# Designing a minibinder against a Rap1a immunity protein

The target is a Rap1a immunity protein domain-containing protein from Halioxenophilus aromaticivorans.

Target sequence: MPVEQRDLSGIEFWAAYMSKDVKQRRFAEMYLVGVLDSSEGYMWCGYDQVKGGSIQELLYRKLSKANEEFMAVRASHLITNILADSLPCRERK

Starting binder: SKKKEKKRIKKLMEESFDEALKEVENDPKKRKDLEEFRKELMNNEELRLKYARTFLKGRKLGFSPVEILEALIAMVKDSKKRNQ

Predicted structure:
């Protein structure tokens, strides 16, 4: 069976992020760290943007209301697209 | 020195693979994924440097070796498929 098609989907990421299993939540959190670390400044900007609350709150708001079709993409794309929309790169002033 | 830091990072990654493989010893699929990633990462300095910052950040934030390495596997698999 197909074992090489194990890309992490947005659905799988969200299920892990919201899981009752602490190991699943920790995996999702570490994956998020990696996605943020590799994409900031390129696809979205603003670790330093003033919003307290955090990126986790933004993702929770967007993903808790997302339908399955929206989330059925690669998790890294789902995350970076949400961040690019909400925290776009702009000229520093 | 820069060369000394690269050796330290490689050693830390190697030790992290040892710990992660021990934790998942009863999960053949996770063991296979980790062994394949170990070979890829330990034999490719460019790849190690690419993910060094994320690896070290995960350690600083208190993530376990298995948590860090499984997340990196997911990121690397995504990157490889995109480039093909």
């Amino acid at each position: 069976m197909p074992v090489e098609q194990r890309d992490l989907s947005g659905i799988e990421f969200w299920a892990a992020y919201m899981s009752k299993d602490v190991k699943q939540r920790r995996f999702a959190e570490m994956y998020l760290v990696g996605v943020l670390d590799s994409s900031e400044g390129y696809m979205w900007c603003g670790y330093d943007q003033v919003k307290g609350g955090s990126i986790q709150e933004l993702l929770y708001r967007k993903l808790s209301k997302a339908n399955e079709e929206f989330m059925a993409v690669r998790a890294s794309h789902l995350i970076t697209n949400i961040l690019a929309d909400s925290l776009p790169c702009r000229e520093r002033k | 020195s820069k060369k000394k830091e690269k050796k330290r990072i490689k050693k830390l990654m190697e030790e992290s693979f040892d710990e992660a493989l021990k934790e998942v010893e009863n999960d053949p699929k996770k063991r296979k994924d980790l062994e394949e990633f170990r070979k890829e990462l330990m034999n490719n300095e460019e790849l190690r440097l690419k993910y060094a910052r994320t690896f070290l950040k995960g350690r600083k934030l208190g993530f376990s070796p298995v948590e860090i390495l499984e997340a990196l596997i997911a990121m690397v698999k995504d990157s490889k498929k995109r480039n093909q």

All structures here, and all verdicts on binding, come from computed predictions rather than measurements.

Mutant 1. L61V/F63I changes binder L61, which rests on target V33, and the loop residue F63, which lies against target R26, E29 and M30. The modelled interface deteriorates sharply, with no reliable placement for the binder. Both replacements are smaller and branch near the backbone, so they may fail to reach the surface their predecessors covered. The starting design remains the parent, the best design so far.

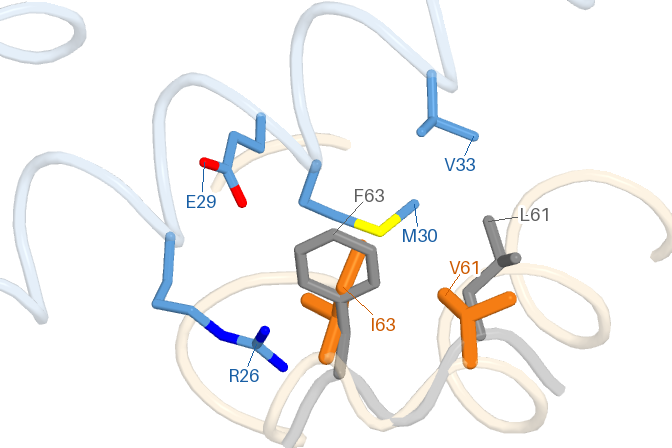
L61V/F63I overlaid on the parent's pose, with old side chains in gray, new ones in orange and target R26, E29, M30 and V33 in blue. Here and below, any dashes link polar atoms that lie close in one sampled model; only those that persist from model to model count as bonds in the text.

Mutant 2. A71Y replaces a small side chain in the binder's fourth helix that sits against target M30 and Y31. The mutant ranks far worse and is dropped. No trustworthy complex emerges, probably because the two proteins meet too closely here to fit a tyrosine ring.

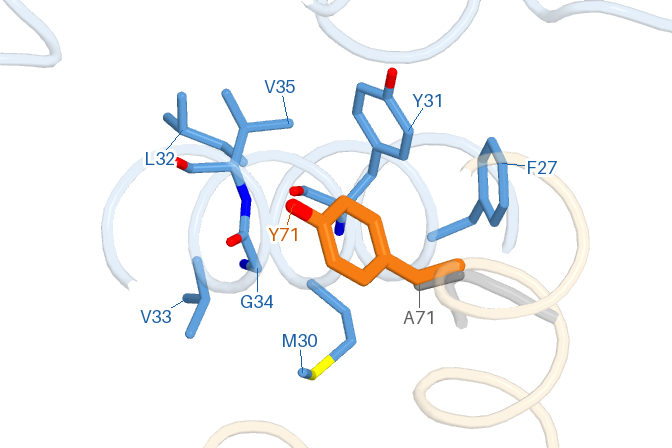
A71Y overlaid on the parent's pose, with target residues including M30, Y31 and G34.

Mutant 3. T54R/E70S/K81Q alters binder T54, which hydrogen-bonds to target D37, along with E70 and K81, which touch target F27 and D7. The combination is predicted to diminish binding greatly, and the parent stays. The docking is too uncertain to show new contacts. Arginine might seem a natural partner for D37, but it could be too long for a spot that threonine already reaches; the other mutations could equally be responsible.

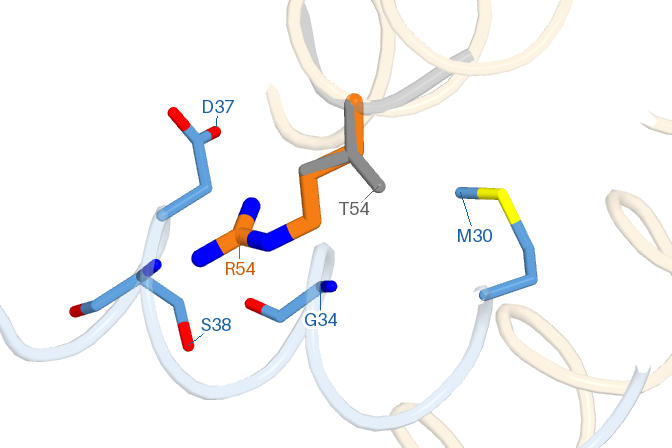
T54R overlaid on the parent's pose, near target M30, G34, D37 and S38.

Mutant 4. K57E/F63Y reverses the charge of binder K57, which lies on target V33, and adds a hydroxyl to the ring covering target R26, E29 and M30. It ranks worse and is set aside. Y63 gains a hydrogen bond to target E29, but E57 puts a negative charge near target D37, and binder L61 and E70 lose their contacts. Repulsion from D37 is a plausible cause, though the pair is not separated here.

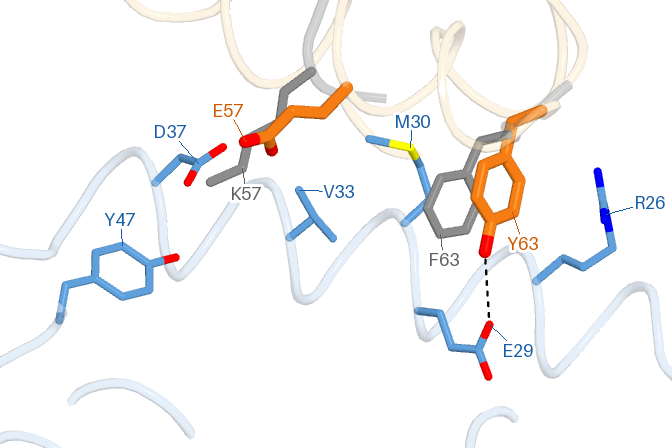
K57E/F63Y, with target residues including R26, E29, V33 and D37.

Mutant 5. T54G/E67V/A71Y changes the binder's hydrogen-bond partner for target D37, its salt-bridge partner for target R26, and the alanine against target M30 and Y31. The modelled interface deteriorates severely, and the parent is unchanged. No dependable pose is found. Since A71Y does the same alone, this says little about the value of T54 or E67.

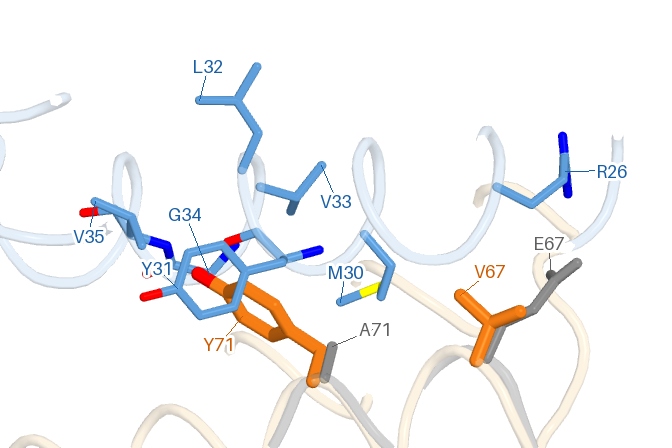
E67V and A71Y overlaid on the parent's pose, with target residues including R26, M30 and Y31.

Mutant 6. A74V enlarges an alanine in the binder's fourth helix that touches target Y31. This is predicted to boost binding, and the mutant becomes the parent. Valine keeps Y31 and also reaches target L8 and F27, although binder E70 loosens its hold on F27. The extra methyl groups seem to fill spare room on a hydrophobic patch.

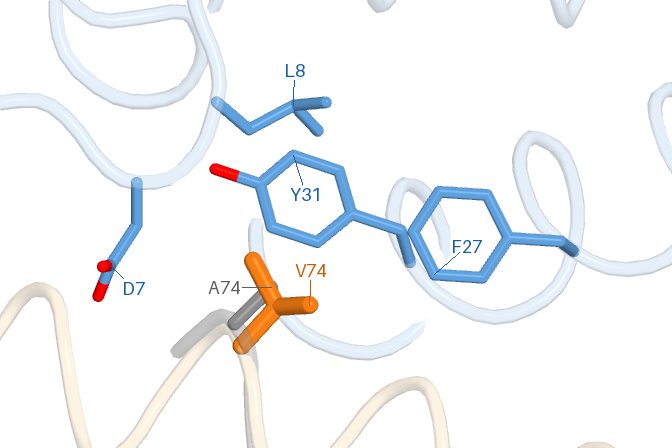
A74V beside target D7, L8, F27 and Y31.

Mutant 7. F63W/R82Q enlarges the binder ring lying on target R26, E29 and M30, and replaces an arginine near the binder's end that only grazes target R74. The mutant ranks much worse and is discarded. Its position on the target is unresolved. With R82 so lightly engaged, the bulky tryptophan is the likelier culprit.

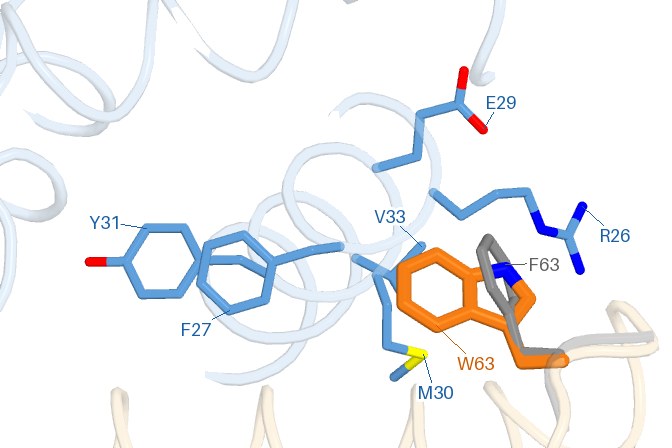
F63W overlaid on the parent's pose, with target residues including R26, E29 and M30.

Mutant 8. F63Y/M75L pairs tyrosine at the binder site facing target R26, E29 and M30 with a change to M75, which sits on target Y31 and G34. The modelled interface improves, and both mutations carry forward. Y63 keeps the ring's contacts and hydrogen-bonds to E29, while L75 extends to target V35. Binder D78 also gains a hydrogen bond to target Y31. Either mutation could be helping, and the result strengthens the suspicion against K57E in mutant 4.

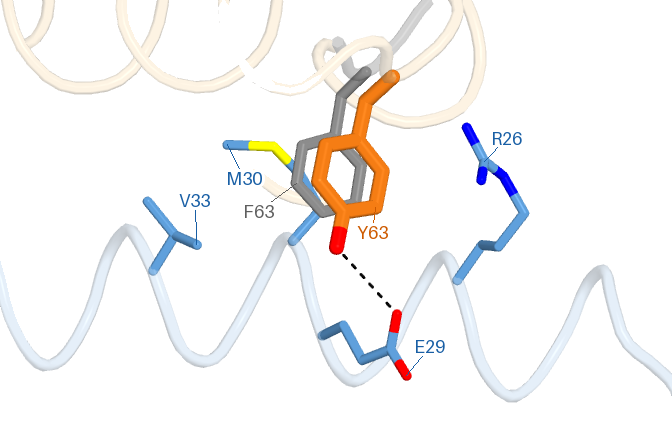
F63Y with target R26, E29, M30 and V33.

Mutant 9. F37L changes a residue in the binder's second helix that makes no lasting contact with the target. The ranking is essentially unchanged, so the parent keeps F37. Leucine does not engage the target either, and apparently either hydrophobic side chain serves here.

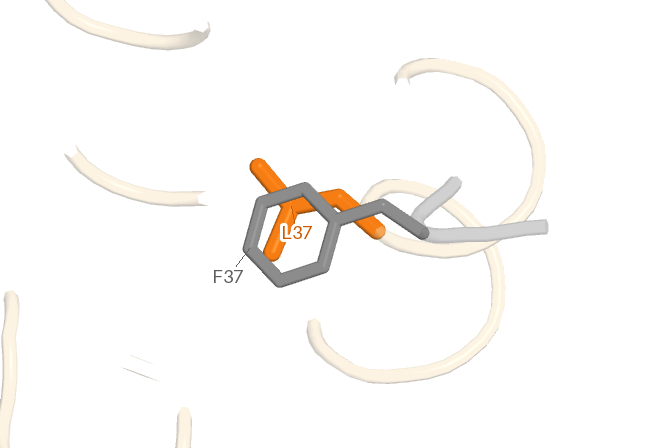
F37L, with no target residue near enough to draw.

Mutant 10. E70Q/I73L neutralizes binder E70, which just brushes target F27, and reshapes I73, which has no stable target contact. Predicted binding diminishes, and the pair is not kept. Q70 settles against F27 and L73 stays clear of the target. Elsewhere, binder T54 loses a backbone hydrogen bond with target D37, and binder K81 loses a salt bridge to target D7. How the mutations would cause those losses is unclear.

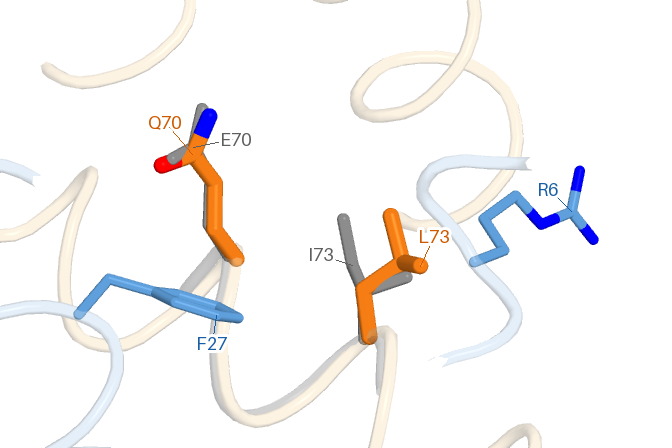
E70Q/I73L with target R6 and F27.

Mutant 11. I73L now comes alone, at the binder position where isoleucine has no regular partner on the target. It ranks worse than the parent, which stays. Leucine reaches target R6, while binder D78 comes close to the like-charged target D7. These shifts offer no firm explanation, but I73L could by itself account for the decline in mutant 10.

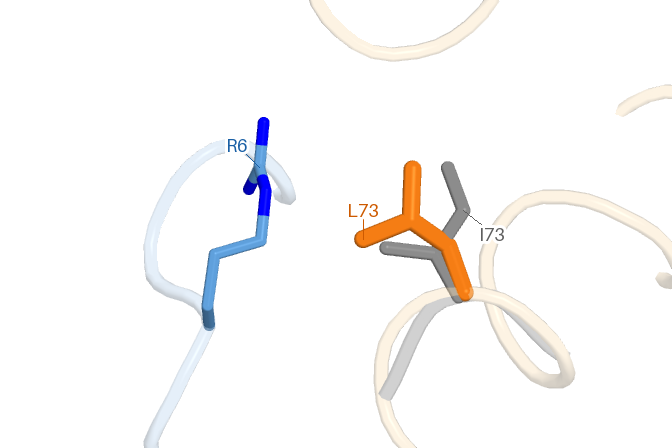
I73L next to target R6.

Mutant 12. R8E/D33Y/E70Q changes binder R8 and D33, in the first and second helices and both without persistent target contacts, plus E70 at the edge of target F27. The mutant ranks better and takes over as parent. E8 stays off the target, Y33 skims target E4 and R6, and Q70 rests on F27. Binder K77 gains a salt bridge to target D7 as K81 loses one, and binder R53 gives up a hydrogen bond to the backbone of target D37. A neutral amide may suit F27's ring better than a carboxylate, but no single mutation can claim the gain.

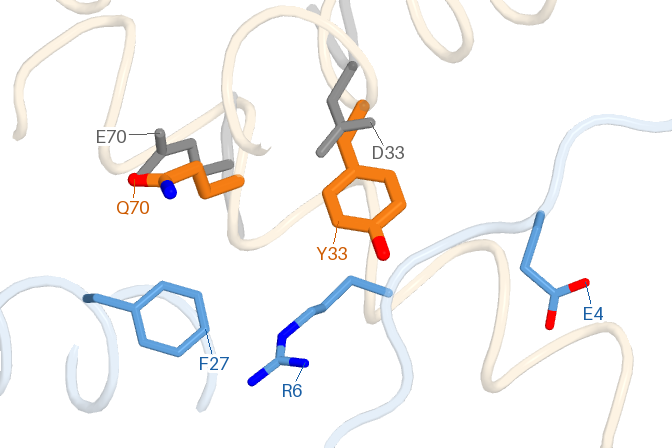
D33Y and E70Q with target E4, R6 and F27.

Mutant 13. A71L puts leucine in place of the binder alanine tucked against target M30 and Y31. A large drop in binding is predicted, and the parent stands. As with tyrosine, the model cannot settle on a complex, which suggests that the obstacle is size rather than the aromatic ring.

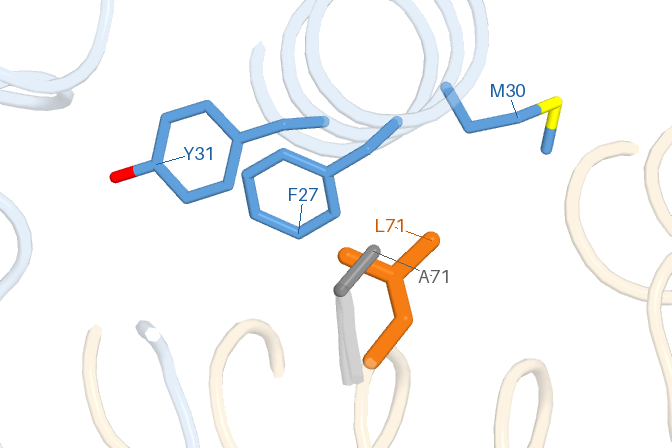
A71L with target F27, M30 and Y31.

Mutant 14. Y33M/D78E/R82K changes binder Y33, lightly touching target E4 and R6; D78, which hydrogen-bonds to target Y31 and S76 and forms a salt bridge with target R74; and R82, now without a steady partner. The modelled interface deteriorates markedly, so none is retained. E78 keeps the hydrogen bonds but loses the salt bridge, and neither M33 nor K82 engages the target. Binder I73 and V74 slip off target R6, and L75 off target V35. The longer acid may fit this polar cluster poorly, though losing Y33 could also matter.

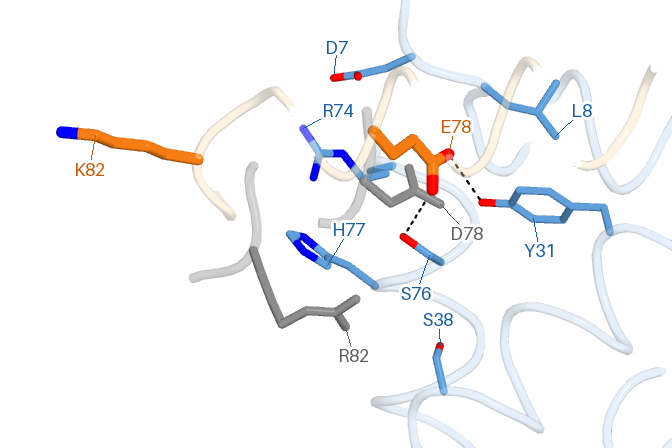
D78E and R82K, with target residues including Y31, R74, S76 and H77.

Mutant 15. E40P/L75I/K80R alters binder L75, which covers target Y31, G34 and V35, together with E40 and K80, which have no stable target contacts. It ranks far below the parent and is dropped. I75 no longer reaches V35, P40 and R80 remain unengaged, and binder V74, K77 and D78 each lose some packing. Isoleucine's shape may be a poorer match, and proline may disrupt the binder's second helix.

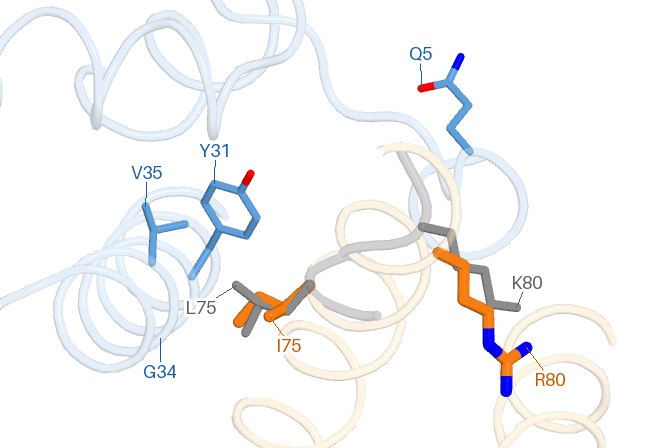
L75I and K80R with target Q5, Y31, G34 and V35.

Mutant 16. G58L/A71I/V74I adds bulk at binder G58, which grazes target M30; A71, against target M30 and Y31; and V74, now on target R6 and Y31. The trio is predicted to diminish binding substantially and is not adopted. L58 meets target M30 and V33, and both isoleucines reach target F27, but the whole binder shifts. Its Y63, E67 and Q70 lose their packing against target E29, R26 and F27, respectively. The added volume probably pries the interface out of register, consistent with the other enlargements of A71.

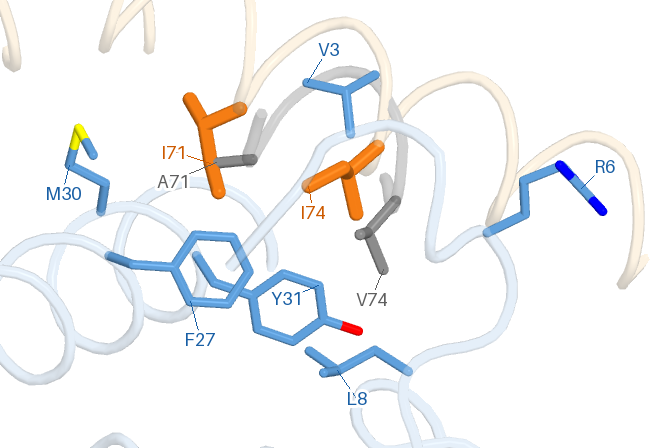
A71I and V74I, with target residues including F27, M30 and Y31.

Mutant 17. Y63F/Q70R/I73E removes the binder hydroxyl bonded to target E29 and puts charges at Q70, on target F27, and I73, now on target R6. The modelled interface deteriorates, leaving the parent in place. F63 keeps its packing without the hydrogen bond, R70 still touches F27, and E73 makes no lasting contact despite the opposite charge of R6. The salt bridge to target D7 passes from binder K77 back to K81. The lost hydrogen bond and lost R6 contact may both contribute.

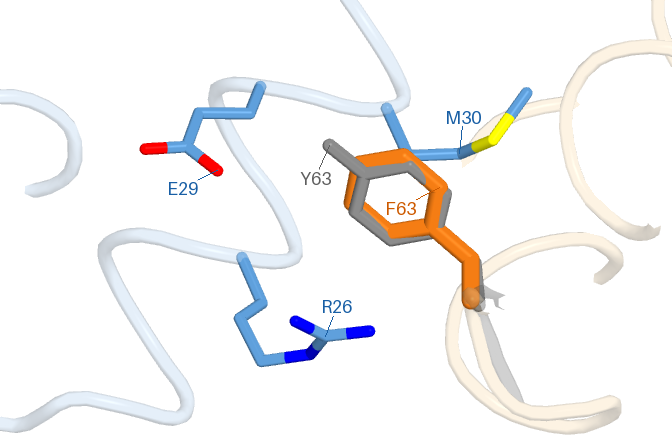
Y63F with target R26, E29 and M30.

The best design overall is mutant 12, which carries R8E/D33Y/F63Y/E70Q/A74V/M75L. It ranks far better than the start, and its interface is predicted with confidence.

Final binder: SKKKEKKEIKKLMEESFDEALKEVENDPKKRKYLEEFRKELMNNEELRLKYARTFLKGRKLGYSPVEILQALIVLVKDSKKRNQ

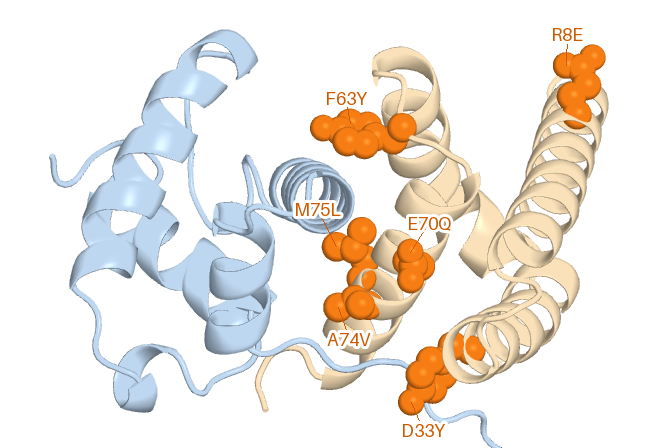
The final complex, with the target in pale blue, the binder in pale orange and the side chains that differ from the start as orange spheres.

The predictions favor a closely fitted hydrophobic center against the target helix bearing F27, M30, Y31 and G34. On the binder, that means a small alanine at 71 and valine at 74, with I68 on target M30 and L75 reaching target V35. Tyrosine at binder position 63 covers target R26, E29 and M30 while hydrogen-bonding to E29, and neutral Q70 lies on target F27, although neither mutation is tested alone.

Around this center, the favored design matches the target's charges. Binder R53 and K57 form salt bridges with target D37, to which binder T54 adds a hydrogen bond. Binder E67 pairs with target R26, K77 with target D7, and the short acid D78 with target R74, Y31 and S76.

The clearest things to avoid in the binder are a bulky residue at 71 and leucine in place of I73. Evidence from combined mutations also argues against an acid at 57, isoleucine or tryptophan at 63, glutamate at 78 and proline within the second helix. Extra bulk is favored only where there seems to be room for it without displacing the surrounding contacts.